Scientist: A tryptophan sits on a strand in the binding site of this Apple domain-containing protein from Araneoidea spiders. The target sequence is: MEECLAYNYKQENGTCQLMPTADLSKAEPDEEFQIIRKKITCIDQPCMHGGTCHDEPTSVNDFRGYKCTCPCGRCGPNCNKLHFGQVENACIYLFNAGYQKVKSQQECMSFCWDTQGCRSADYINSQGACWLNSVTGDEEPLTMDCDKWYPGVAYLFFNCTCDA

The starting antibody Fv is: VH: EVQLQQSGGELAKPGASVKMSCKSSGYTFTTYNMHWAKQAAGAGLEWIGYIIPKFGSDAYNAAFKGKATLAADKSSSTAYMAAAALTSEDSAVYYCARQDNTPLAYWGQGTTLTVSS VL: DVLMTQAPLTLPVSLGDQASISCRSSQALVDFYGHIPFEWYLQKPGQSPALLIYKVSERFSGVPDRFSGSGSGTDFTLKISRVEAEDLGVYYCFQDAADDITFGGGTKLEIK

In silico complex, binder last:
């Protein structure tokens, strides 16, 4: 954690006095000191994975002076959480953007996120296989019943809606 | 240019342990999985396992479970294979190979391990 | 376990001959829309293995068109239409259809 989230600053000699909390609602004026709360703002570029940052004046109980609007597939206050859904037993034909051995759906979609051109994936649990797709089910109809060829297959897609 | 540079040959006594390395260059280390294979003198290739450097996840051939341990160091772009409780049957050339989508497209030069008996 | 059985173990040929190497798997390899993770590798004397063919029939970059791969299910074949001296070595098949990843036992191509 940052060492000096809020401090008393004395301009005259540059003294920084650490405060035990960033809650400024109980602060009292002091002629020799100014209370300076260090907030993380959009100039610090806190939104990850292409999230859009918006500066927000916040209550004194929040160290975030910003809010992120995350792209499809990312959630969390800094867009760091991968967010995806599945359709069991479904897959997409002939739009392969790559292949990776993985140990989980999470690993599969992390590879998809980091692979240029990947829009979705087919994960075959029985093989530990992650087949990356250049399209989504919105663009090409899913093939249902893919589990008759690929036991444990699931179509994975980036979820554009984070849980509020 | 993709290169996999393996560590130098090893001489070991029975019961010892060894750790060999495979240093990657010319690509982003975490983008591809790294496989390991064994080739004893006069024998064919035998798959050992793979490591997923992005996550540190691994998988092993059942025959090497408990014998081999795979690791990856992202900061040095280096994959490692360790082998314990060595016997003369562990004497072999060991290869690392990068998996490009499906195939093992790039191979290291091999590390020769000789276990004296 | 998926066993990969190659035949023949040793294949003596004259330069210019056709050569055919087979690989059989103990169970059918899964075809994900023409993407069977099945390869052929060549290990020339004193060298590391090198990729020749992937996805059953796709030649890797720089591999001459005299090499061709075919097959499906359990039966796979590598053909060399006109053997050259540089083709000497041991050929391995390989599958990665499950966590049970395996090489074939090898086929040594000899010129004579």

Colleague: That is W131. All structures and binding effects here are computed, with no experimental measurement. Numbering is sequential along each chain; H: and L: mark the antibody's heavy and light chains, and unprefixed residues are the target's. Each candidate is compared with the template, the best design so far.

Scientist: Is L:D99K harmful or helpful?

Colleague: Helpful, by prediction, and it becomes the template. The aspartate in CDR-L3 only grazes K101 and Q127, whereas lysine rests against Q127. Its longer reach may matter more than its charge.

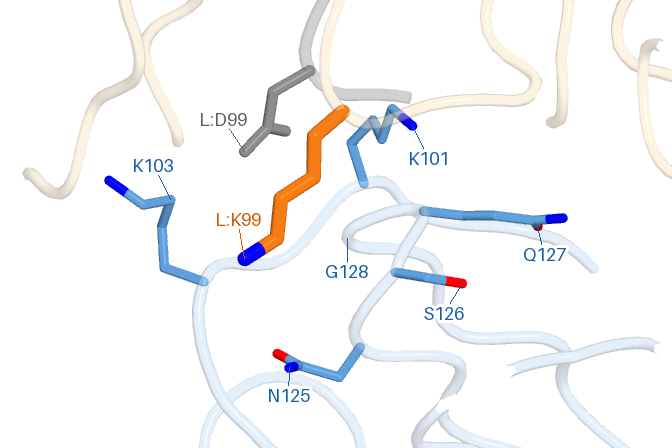
L:D99K near K101 and Q127, with the old side chain gray, the new one orange and target residues blue. Dashes in these pictures mark polar contacts in a single prediction; a bond that most other predictions lack is treated as absent in the text.

Scientist: Does H:I52P weaken the interaction?

Colleague: Yes, predicted binding falls sharply, so the template stands. The CDR-H2 isoleucine covers hydrophobic V102 and F111. The mutant cannot be placed reliably, but proline plausibly removes that cover and distorts the loop.

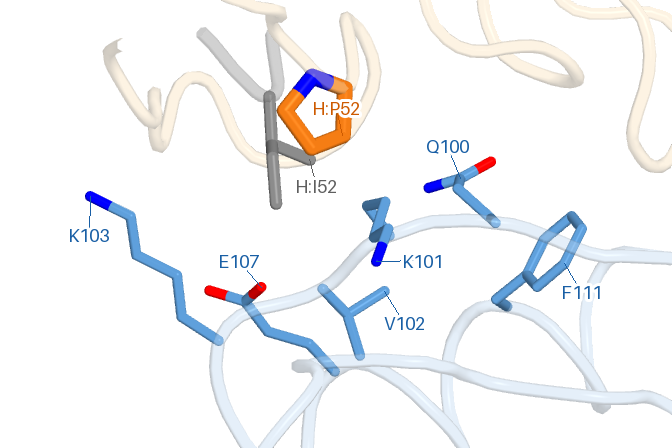
H:I52P beside V102, E107 and F111.

Scientist: Would you call H:T102V beneficial, detrimental or neutral?

Colleague: Neutral in the predictions, and it is not kept. Both residues lie against Y99 from CDR-H3. Valine has threonine's branched shape, which suggests the hydroxyl is dispensable.

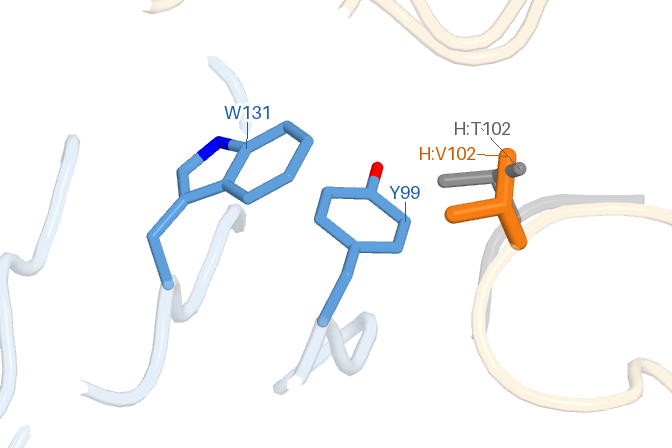
H:T102V with Y99 and W131.

Scientist: Does H:S57G/L:F32H improve binding?

Colleague: No, it is a large predicted regression and is dropped. In the template, H:S57 hydrogen-bonds to E107, while L:F32 in CDR-L1 nestles among C91, D122, I124, W131 and Y150. Glycine has no hydroxyl, and histidine is more polar than phenylalanine. Either could hurt, and no trustworthy pose emerges to help decide.

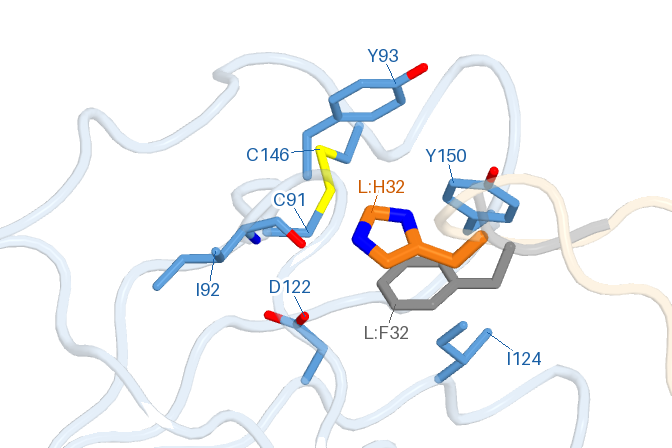
L:F32H overlaid on the template's pose, near C91, D122, I124 and Y150.

Scientist: Does H:T102S/L:D96N help or harm?

Colleague: It harms modelled binding, so neither mutation stays. In CDR-L3, asparagine keeps the backbone hydrogen bonds to Y99 and K101, but loses aspartate's salt bridge to K101 and its additional hydrogen bond to Y99. The smaller serine hardly reaches Y99, and backbone bonds to Q100 and Q127 disappear elsewhere. Lost charge pairing and lost packing may both contribute.

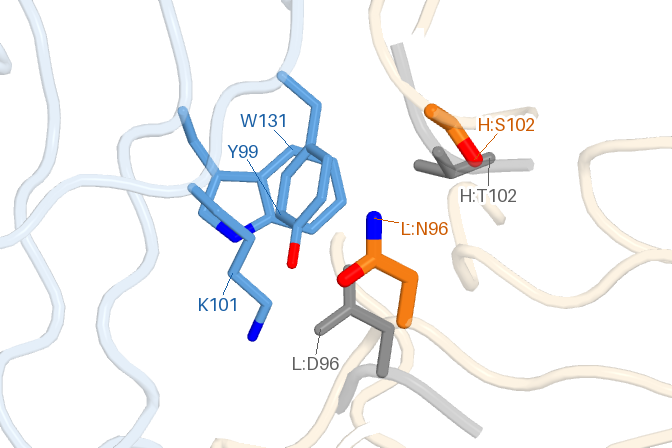
L:D96N and H:T102S with Y99, K101 and W131.

Scientist: Is the interaction weaker with H:N33Y/L:F32M?

Colleague: Yes, much weaker by prediction, and the template holds. H:N33 in CDR-H1 hydrogen-bonds to the K101 backbone, where tyrosine may be too bulky. Methionine replaces the flat ring against W131 and Y150 with a flexible chain. The candidate has no dependable pose, and neither mutation can be blamed alone.

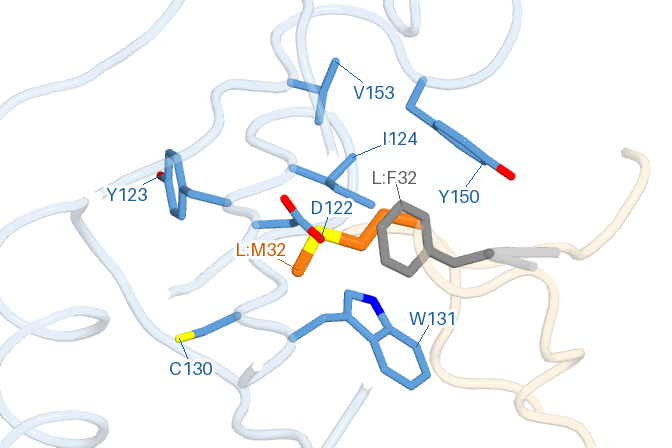
L:F32M superimposed on the template's pose, near I124, W131 and Y150.

Scientist: Choose a label for L:D31M: beneficial, detrimental or neutral.

Colleague: Neutral, as computed, so aspartate stays. Its backbone hydrogen bond to Y150 gives way to a glancing contact. Nearby, L:Y33 gains a hydrogen bond to D122 and contact with W131, which L:H35 loses. These shifts may cancel.

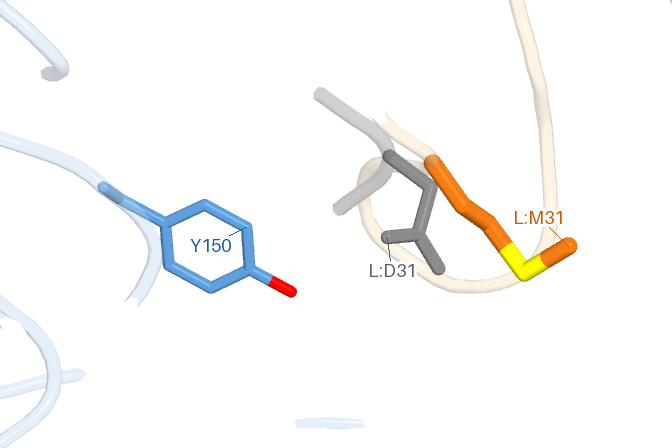
L:D31M beside Y150.

Scientist: Is L:H35N an improvement?

Colleague: Yes, a predicted improvement, and the new template. Histidine and asparagine both lean on W131 from CDR-L1, so the contacts do not explain the gain.

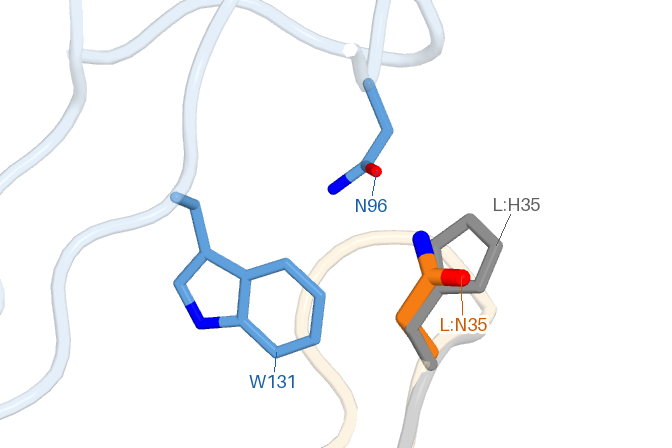
L:H35N with N96 and W131.

Scientist: Is L:Y33F/L:A97W harmful or helpful?

Colleague: Helpful, the predictions say, and both carry forward. Tyrosine lies against C91, I92 and Y93; phenylalanine keeps C91 and shifts toward D122, I124, W131 and Y150. Shedding the hydroxyl may suit that largely hydrophobic patch. Tryptophan preserves alanine's backbone hydrogen bond to Q127, and L:K99 now reaches G128. The credit belongs to the pair.

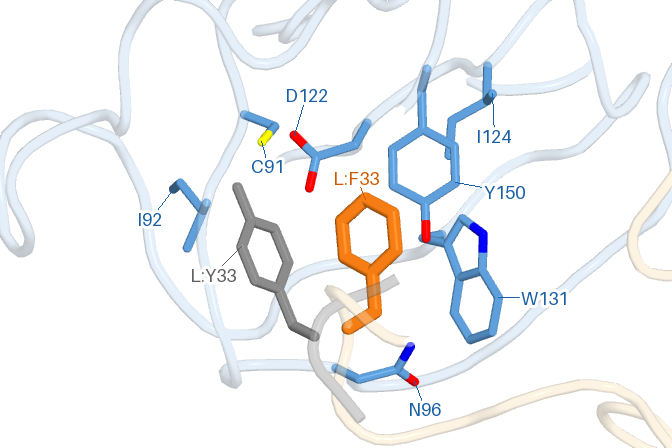
L:Y33F among C91, I92, I124, W131 and Y150.

Scientist: Does H:F55E weaken binding?

Colleague: Yes, severely in the predictions, so it is discarded. This CDR-H2 ring lies across the helix bearing E107, S110 and F111. No reliable pose results, but glutamate would presumably sacrifice that packing and put negative charge beside E107.

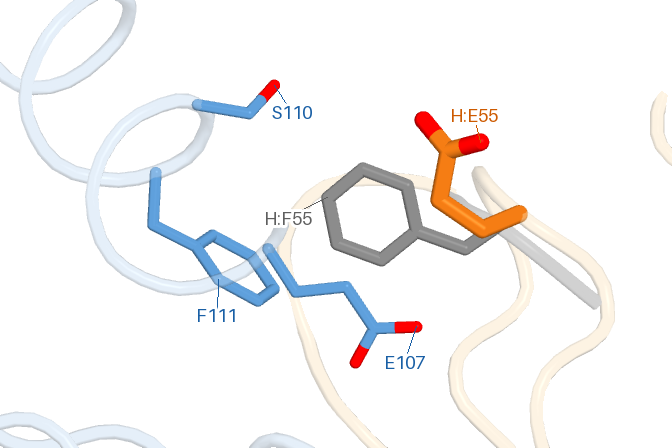
H:F55E overlaid on the template's pose, with E107, S110 and F111.

Scientist: And H:F55I: beneficial, detrimental or neutral?

Colleague: Strongly detrimental, as modelled, so phenylalanine stays. Isoleucine retains only E107. H:I52 also loses F111, and H:K54 loses S110 and F111, while new contacts form with Q100 and K103. Since an uncharged, hydrophobic replacement also fares badly, the ring's breadth probably matters.

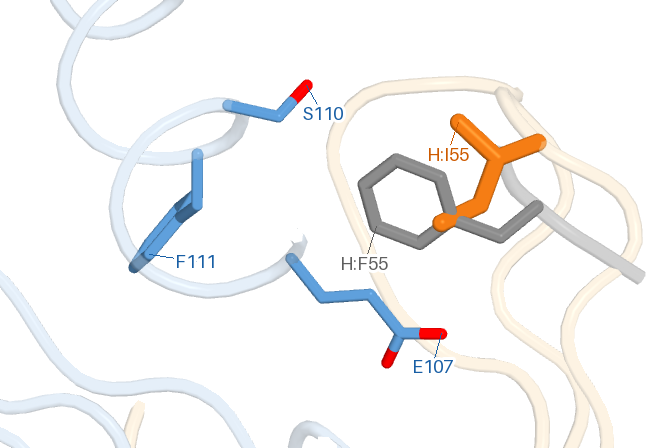
H:F55I beside E107, S110 and F111.

Scientist: Does L:A98S improve binding?

Colleague: No, predicted binding is neither better nor worse, and the template is unchanged. The hydrogen bond to K101 uses the backbone, which either residue supplies. Elsewhere, L:D31 gains a hydrogen bond to Y150, while L:F33 loses I124 and W131, and L:W97 loses its bond to Q127.

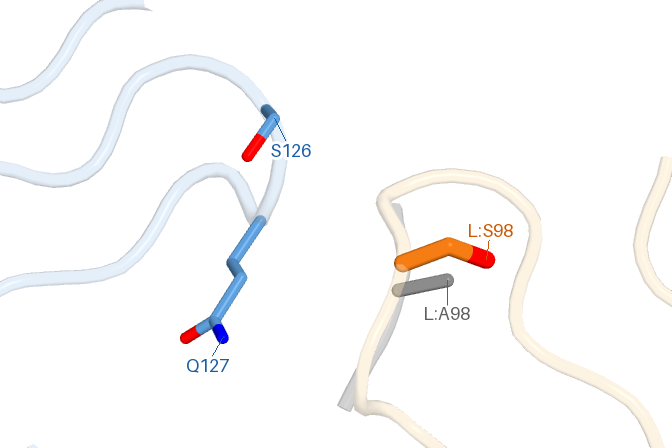
L:A98S near S126 and Q127.

Scientist: Is H:T31S/L:D31P helpful or harmful?

Colleague: Helpful, by computation, and both enter the template. Serine keeps threonine's backbone hydrogen bond to Q100. Proline makes a backbone bond to Y150, which aspartate by now only brushes. L:F32 gains L94 and D122, while L:F33 trades D122, I124 and W131 for L94. Proline may steady CDR-L1, though its effect is not isolated.

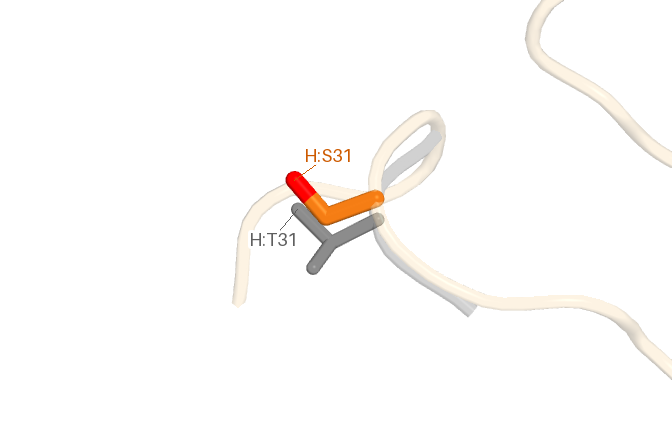
H:T31S, with no target residue close enough to draw.

Scientist: Does L:F32L weaken the interaction?

Colleague: Yes, expected binding weakens, and it is not adopted. Leucine keeps W131 and Y150 and picks up Q127, but gives up C91, L94, D122 and I124. L:F33 moves onto part of that surface, leaving I92 and L94. Leucine seems too small to fill the ring's place.

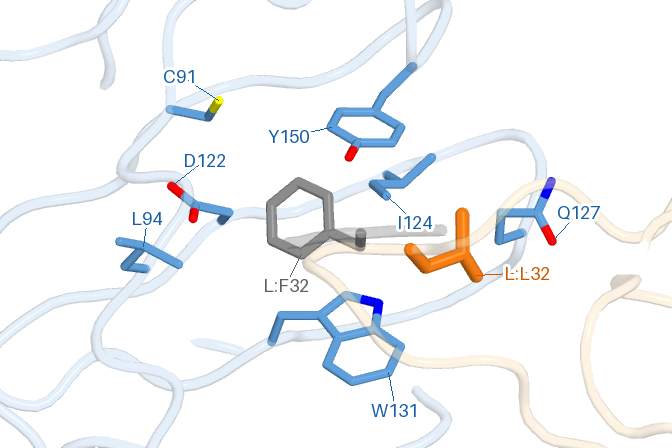
L:F32L among C91, L94, I124, Q127, W131 and Y150.

Scientist: Which label fits L:P37F/L:W97Y: beneficial, detrimental or neutral?

Colleague: Detrimental, by a wide predicted margin, so neither is kept. Proline touches Y99 and W131, but phenylalanine keeps only W131. Tryptophan rests on Q127, while tyrosine merely skims it and K101. L:N35 also loses W131, and L:F32 loses C91 and L94. Crowding in CDR-L1, poorer cover of Q127, or both could be responsible.

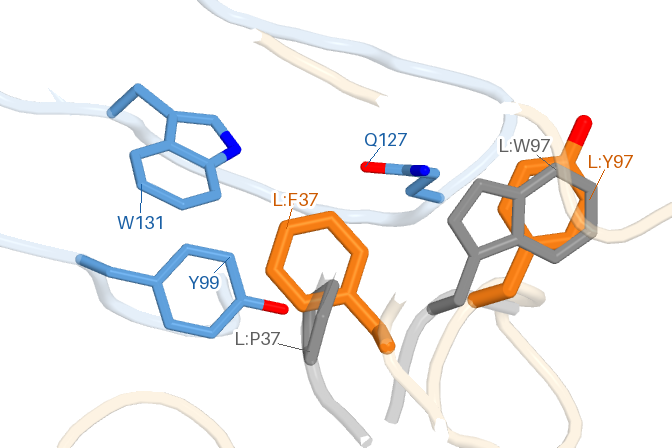
L:P37F and L:W97Y with Y99, Q127 and W131.

Scientist: Which design is best overall?

Colleague: The one carrying H:T31S/L:D31P/L:Y33F/L:H35N/L:A97W/L:D99K. It is predicted to bind far better than the start, with a confidently modelled interface. Its sequence is: VH: EVQLQQSGGELAKPGASVKMSCKSSGYTFTSYNMHWAKQAAGAGLEWIGYIIPKFGSDAYNAAFKGKATLAADKSSSTAYMAAAALTSEDSAVYYCARQDNTPLAYWGQGTTLTVSS VL: DVLMTQAPLTLPVSLGDQASISCRSSQALVPFFGNIPFEWYLQKPGQSPALLIYKVSERFSGVPDRFSGSGSGTDFTLKISRVEAEDLGVYYCFQDWAKDITFGGGTKLEIK

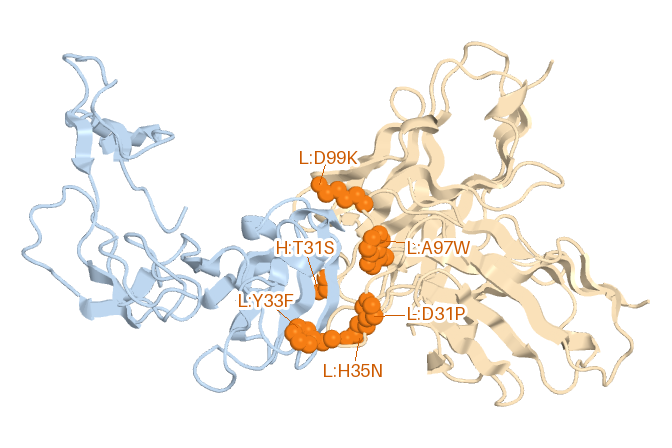
The final complex, with the target pale blue, the binder pale orange and side chains that differ from the start as orange spheres.

Scientist: So what does this target want from a binder?

Colleague: The predictions favor aromatic rings on two surfaces. At the F111 helix, they favor H:F55 beside hydrophobic H:I52, with H:K54 pairing with D114 and H:S57 hydrogen-bonding to E107. Around L94, W131 and Y150, they favor L:F32 with L:F33 alongside, and compact L:N35 and L:P37 against W131.

Along the strand bearing Y99 and K101, the favored design offers acidic L:D96, a hydrogen bond from H:N33, and a small branched residue like H:T102. Near Q127, it uses the long side chain of L:K99 and the ring of L:W97.

The predictions argue against proline at H:I52 and against replacing H:F55 or L:F32, even with aliphatic hydrophobes. Neutralizing L:D96, removing the H:S57 side chain, or enlarging H:N33 or L:P37 also looks risky. That evidence comes only from paired mutations, as does the support for H:S31, L:P31, L:F33 and L:W97.